# Substitutions in a minibinder against a DUF4913 domain-containing protein

The starting design is a 63-residue minibinder that lays two helices against a largely helical surface of its target, a DUF4913 domain-containing protein from Actinomycetaceae. All structures and binding effects described here are computed, not measured.

Target sequence: MSEEVDTPGLYYPTVDVFVRDFLVRIYERALPKGRMTWCPQWWKHDEAVYRLQALWLAWEHMRVHDGPLAAAQWLVSYADPIMAVLLDNDGPFKGCSVEGGHRDLRPHPDGELPCEPAAPDIIQPRE

Starting design: SELEKKIKKIESFIELVKQVLRDYKKMLKETGDGEYKYFLKTAIRKLKIMIKEAENQVKELKQ

A model of the two together, with the target as the first chain:
């Protein structure tokens, strides 16, 4: 059942609704194999969740605060660069496709880049 | 002033993100679907990062 928005100031109540009902409808892409790809289960990719959540919240905030040019500014400044990263065949959706669905090819258990802490002798917090 | 307007805009954004965080936590308690729970836990973790970074930016601007 579709619920009315109970969160003040939000047009879309969650990032997944924003993607489903708005974002994917404004990007008409042929997704040429080897160059661009998309994952239908994008929410299984932590990087996509973070990027699209930031994109959605920027849209919600700018819609209220940034005047009549907000949609153009949002599109050019945030949506197009974020979507270019996500749709890149070597981006976070690598191995996924519309046809084949989600494929978990992450090189690490959490999909995050490994990070070794700096040596204590080089970067020492104050004690 | 321009500084005060910038700070207020960031503080407004922080409040929006905090409201989303509360909403997601409520949805996490209410959903029975395991994949949606996983999504919500991931989203909550990322919102906390976003809030912390924005709060640090406000602190820097107020110095």

On the binder's first helix, Phe13, Leu16, Val17 and Val20 cover a patch formed by target Leu10, Trp56, Leu57 and His61, while Tyr24 hydrogen-bonds to the backbone of target Val15. On the second helix, Phe39 rests against target Val15, Asp16 and Trp43, and the following turns run past target Asp46, Tyr50 and Gln53.

## 1. V20I/M50H

Binder Val20 contacts target Leu10 and Trp56, and binder Met50 contacts target Ala54 and Leu57. V20I/M50H is predicted to disfavor binding, and the starting design remains the parent. The variant cannot be placed reliably. Polar histidine may suit the nonpolar patch poorly, but either substitution could be responsible.

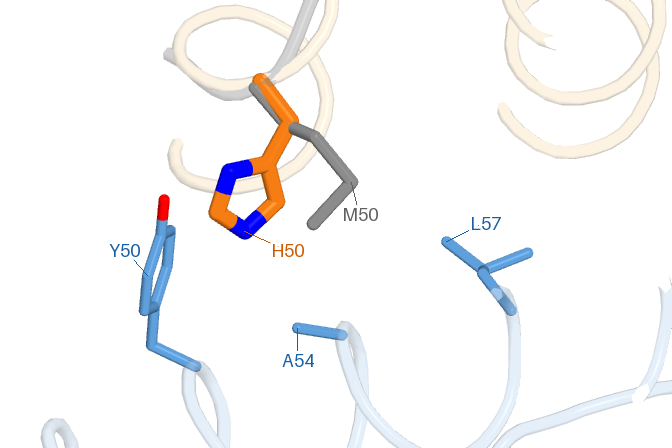
M50H overlaid on the parent's pose near target Tyr50, Ala54 and Leu57, with the old side chain gray, the new one orange and target residues blue. Throughout, dashed lines are the polar contacts of just the one model drawn; the text follows the consensus of the predictions, so the two can differ.

## 2. V20Y/K46V

Binder Val20 lies against target Leu10 and Trp56, and binder Lys46 against target Asp46 and Tyr50. If we introduce V20Y/K46V, we expect looser binding, so the parent stands. No dependable binding geometry emerges. Tyrosine may be too bulky here, or valine may weaken the second helix.

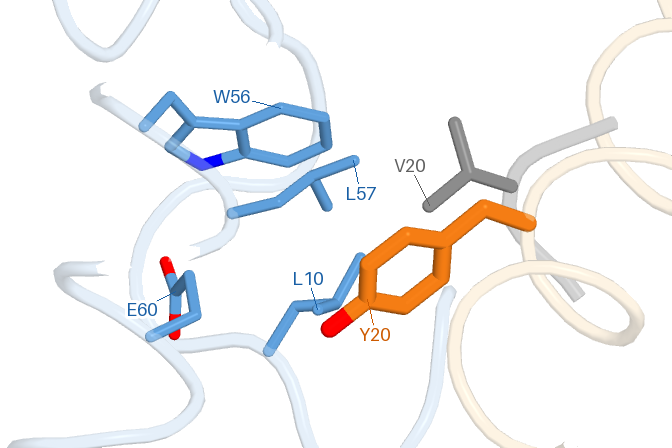
V20Y beside target Leu10, Trp56, Leu57 and Glu60.

## 3. F13Y

Binder Phe13 touches target Leu57 and His61. Given F13Y, the binder is predicted to bind better, and this design becomes the parent. Tyrosine meets the same residues and its hydroxyl gains no evident partner, so the contacts do not explain the improvement.

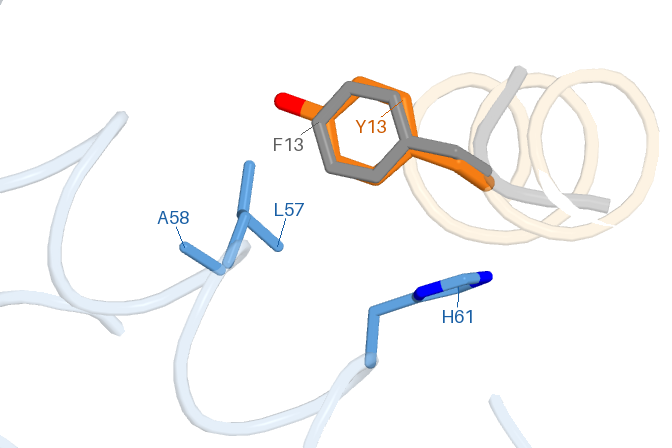
F13Y beside target Leu57, Ala58 and His61.

## 4. A43L/K46N

Binder Ala43 makes a backbone hydrogen bond to target Gln53, while binder Lys46 contacts target Asp46 and Tyr50. Predicted binding after A43L/K46N is stronger, and both substitutions are kept.

Leu43 preserves the hydrogen bond and adds packing against target Val15, Val49 and Gln53. Asn46 retains only target Tyr50, and binder Arg45 loses its salt bridge to target Asp46. Leucine plausibly fills nonpolar space that alanine leaves open, although its contribution is not isolated here.

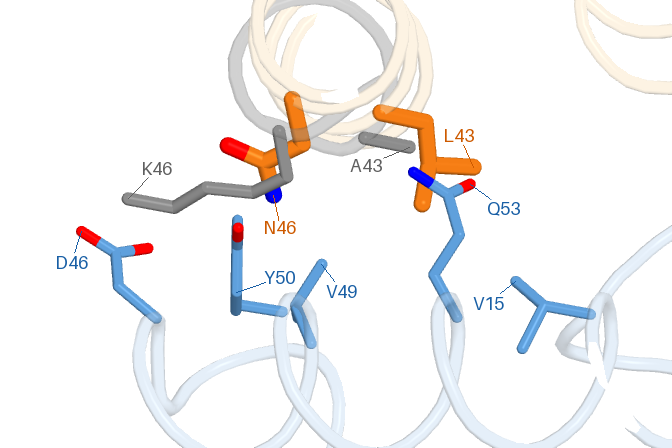
A43L/K46N among target Val15, Asp46, Val49, Tyr50 and Gln53.

## 5. Y38N/N46S

Binder Tyr38 grazes target Asp46, and binder Asn46 leans on target Tyr50. Y38N/N46S is computed to strongly disfavor binding and is dropped.

Ser46 keeps that contact and hydrogen-bonds to target Gln53. Binder Tyr24, however, leaves target Thr14 and Val15 and also bonds to Gln53. This rearrangement, or the low helix propensity of asparagine at position 38, may account for the loss.

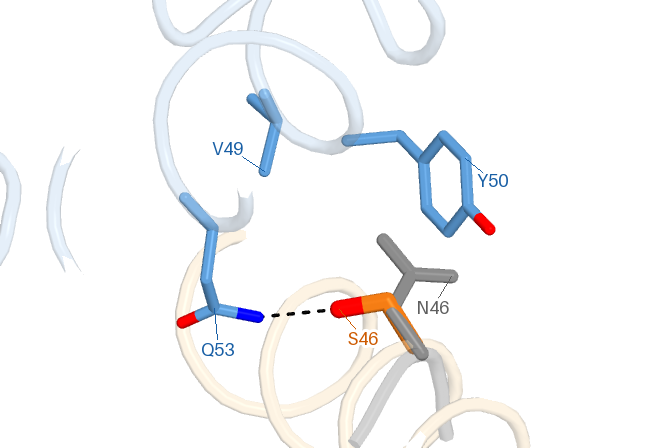
N46S beside target Val49, Tyr50 and Gln53.

## 6. L16K

Binder Leu16 sits among target Leu10, Glu60 and His61. If we introduce L16K, we see much looser binding in the prediction, and the parent is retained. The variant has no trustworthy placement. Despite the nearby glutamate, the site probably needs nonpolar packing and penalizes a buried charge.

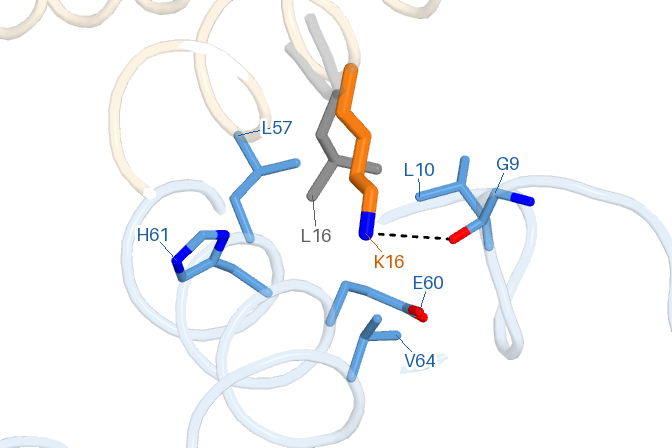
L16K near target Leu10, Leu57, Glu60 and His61.

## 7. L16F/L47M

Binder Leu16 contacts target Leu10, Glu60 and His61, and binder Leu47 contacts target Gln53. With L16F/L47M, the binder is expected to bind better, and both substitutions carry forward.

Phe16 keeps leucine's partners and also reaches target Leu57, whereas Met47 only brushes target Gln53 and Leu57. Binder Tyr24 gains a hydrogen bond to the backbone of target Pro13, and binder Asn46 gains one to target Gln53. The ring may fill its site more completely, but the two substitutions' effects cannot be separated.

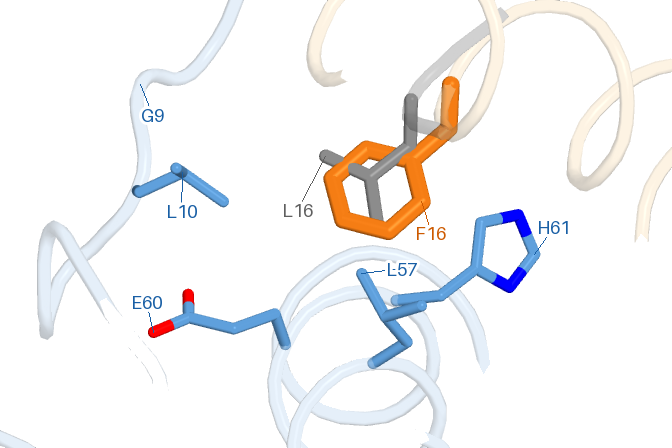
L16F among target Leu10, Leu57, Glu60 and His61.

## 8. F16T/N46I

Binder Phe16 spans target Leu10, Leu57, Glu60 and His61, while binder Asn46 touches target Tyr50 and bonds to Gln53. Modelled binding after F16T/N46I is much weaker, and neither is kept. The bound arrangement is uncertain. Threonine offers far less nonpolar surface and isoleucine cannot form a side-chain hydrogen bond, so both could contribute.

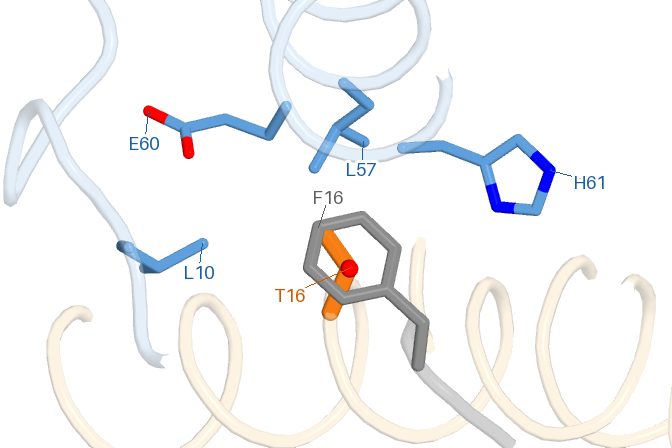
F16T near target Leu10, Leu57, Glu60 and His61.

## 9. E2Y/D23L

Neither Glu2 nor Asp23 of the binder has a persistent target contact. E2Y/D23L is predicted to favor binding and gives the next parent.

Tyr2 remains unengaged, but Leu23 meets target Pro8. Binder Val20 also gains target Leu57, and binder Ile49 gains target Tyr50. Replacing a carboxylate with leucine may extend the hydrophobic face toward the target's loop, though an indirect effect of Tyr2 is not excluded.

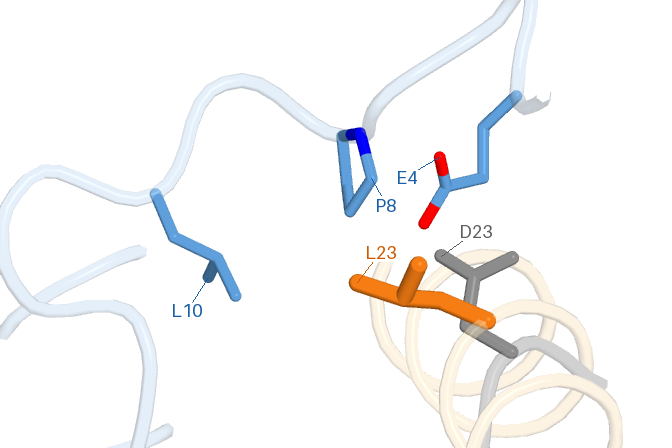
D23L beside target Glu4, Pro8 and Leu10.

## 10. L43S

Binder Leu43 fits against target Val15 and Gln53, with a backbone hydrogen bond to the latter. If we introduce L43S, we expect far looser binding, so leucine stays.

Ser43 still hydrogen-bonds to target Gln53 but loses the packing, and binder Leu23, Tyr24 and Asn46 lose interactions with target Pro8, Pro13 and Gln53, respectively. This single substitution suggests that position 43 needs nonpolar bulk, for which a hydrogen bond does not compensate.

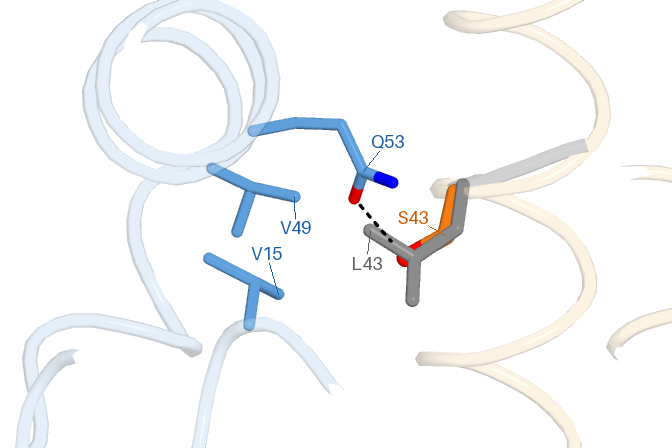
L43S beside target Val15, Val49 and Gln53.

## 11. Y24F

Binder Tyr24 hydrogen-bonds to the backbone of target Pro13 and rests against target Thr14 and Trp56. Given Y24F, the binder is predicted to bind much worse, and the parent stands.

The binder shifts, and Phe24 contacts target Leu75 instead. Because only a hydroxyl is removed, its hydrogen bond probably helps hold the first helix in position.

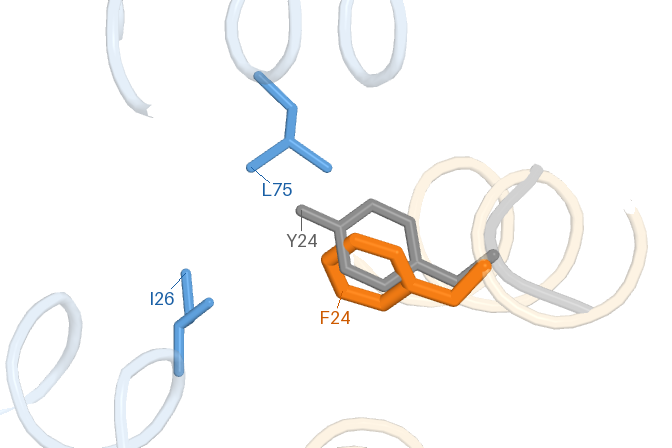
Y24F near target Ile26 and Leu75, with the parent overlaid on the new pose.

## 12. Y13F

Binder Tyr13 contacts target His61 and bonds to it through the backbone. Computed binding after the reversion Y13F is about the same, and tyrosine is retained.

Phe13 touches target Leu57 and His61. Either ring appears adequate in this parent, so the advantage of tyrosine in design 3 may depend on the surrounding sequence.

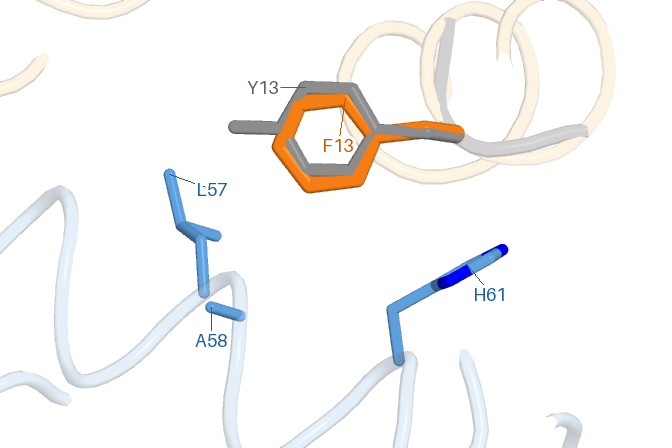
Y13F beside target Leu57, Ala58 and His61.

## 13. K26R/Y38R

Binder Lys26 has no lasting target contact, and binder Tyr38 only skims target Asp46. K26R/Y38R has a roughly neutral predicted influence on binding and is not adopted.

Arg26 forms a salt bridge with target Asp6, while Arg38 finds no stable partner. An ion pair at the rim may add little because water competes for both charges.

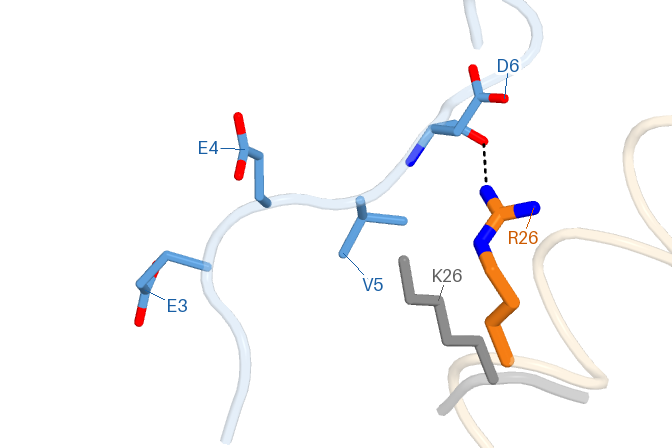
K26R near target Glu3, Glu4, Val5 and Asp6.

## 14. Y24W

Binder Tyr24 combines its bond to target Pro13 with ring contacts to target Thr14 and Trp56. If we introduce Y24W, modelled binding becomes far looser, and tyrosine stays.

Trp24 keeps the ring contacts and adds target Gln53, but the backbone bond disappears. Binder Leu23 and Ile49 also separate from target Pro8 and Tyr50. Together with Y24F, this suggests that aromatic surface cannot replace a well-placed hydroxyl.

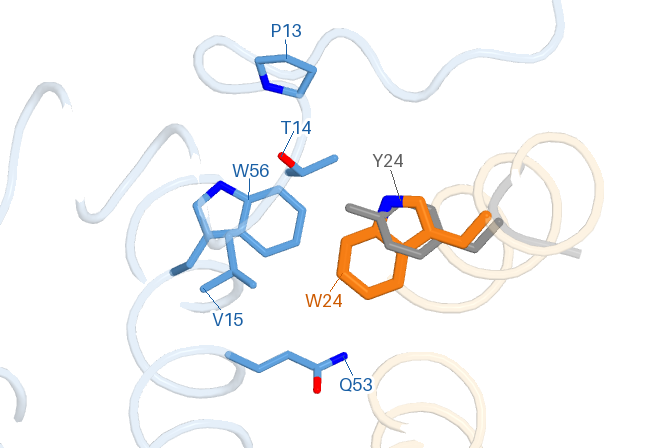
Y24W among target Pro13, Thr14, Gln53 and Trp56.

## 15. S12L/Q19F

Binder Ser12 hydrogen-bonds to target His61, and binder Gln19 lies against target Pro8. Given S12L/Q19F, the binder is expected to bind much worse, and both are discarded. The complex cannot be modelled with confidence. A lost hydrogen bond or crowding by either larger side chain could be the cause.

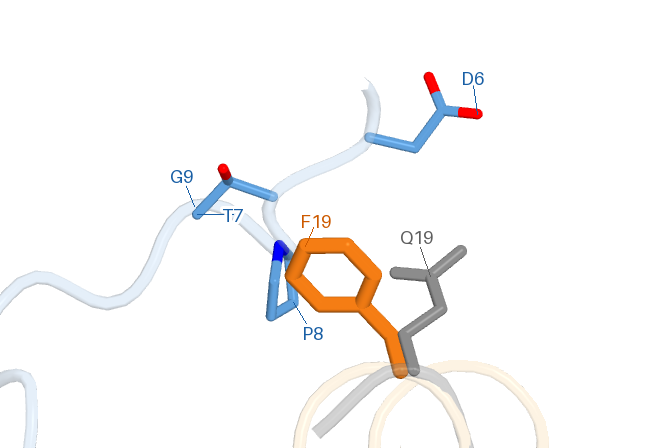
Q19F overlaid on the parent's pose near target Asp6, Thr7, Pro8 and Gly9.

## 16. F16S/L23M

Binder Phe16 contacts target Pro8, Leu10, Leu57, Glu60 and His61, and binder Leu23 shares target Pro8. Predicted binding after F16S/L23M is much weaker, leaving the parent unchanged.

Ser16 makes only a hydrogen bond to target His61, while binder Ser12 and Tyr13 lose theirs. Met23 scarcely reaches target Leu10. Lost hydrophobic packing at position 16 would fit the lysine and threonine designs, although Met23 may also contribute.

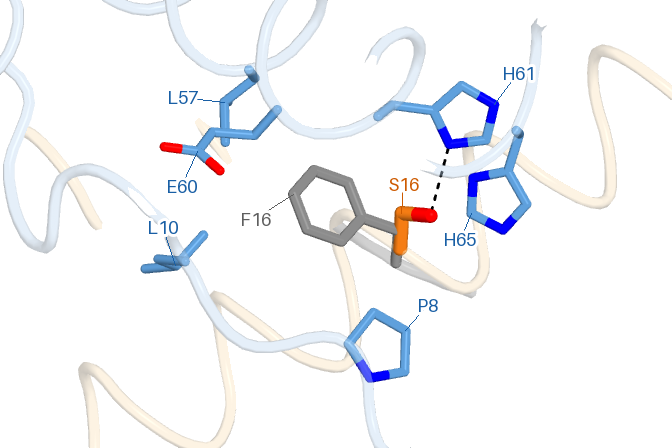
F16S among target Pro8, Leu10, Leu57, Glu60 and His61.

## The resulting design and the target's preferences

The best design overall is design 9, which carries E2Y/F13Y/L16F/D23L/A43L/K46N/L47M. It is predicted to bind far better than the starting design, with a confidently modelled interface.

Final sequence: SYLEKKIKKIESYIEFVKQVLRLYKKMLKETGDGEYKYFLKTLIRNMKIMIKEAENQVKELKQ

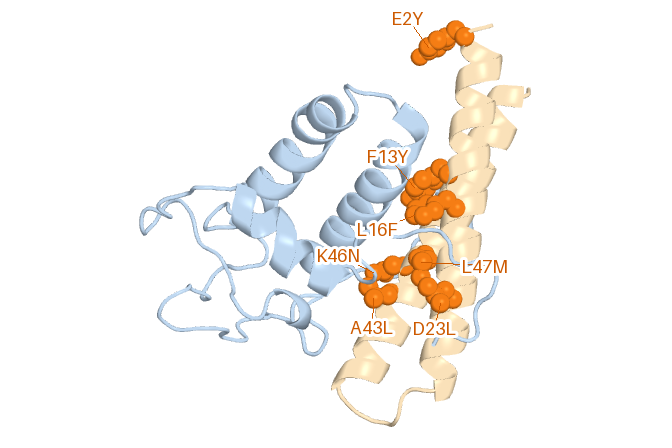
The final complex, with the target pale blue, the binder pale orange and side chains that differ from the start as orange spheres.

The predictions favor a binder anchored at positions 16, 24 and 43. Position 16 calls for a large hydrophobic side chain, here phenylalanine, between the target's Pro8–Leu10 loop and its Leu57–His61 helical stretch. Position 24 prefers tyrosine, which both packs and bonds to the target backbone. Position 43 suits leucine, against target Val15 and Gln53.

Around these, the favored design has an aromatic ring at 13, leucine at 23, hydrogen-bonding residues at 12 and 46, and nonpolar Val20, Phe39 and Met50, although their individual importance is less certain.

The predictions argue against charged or small polar residues at 16, serine at 43, and phenylalanine or tryptophan at 24. Paired substitutions that enlarge Val20, replace Asn46, or put bulky hydrophobic residues at 12 and 19 also fare worse, and an added salt bridge at the rim brings no evident predicted gain.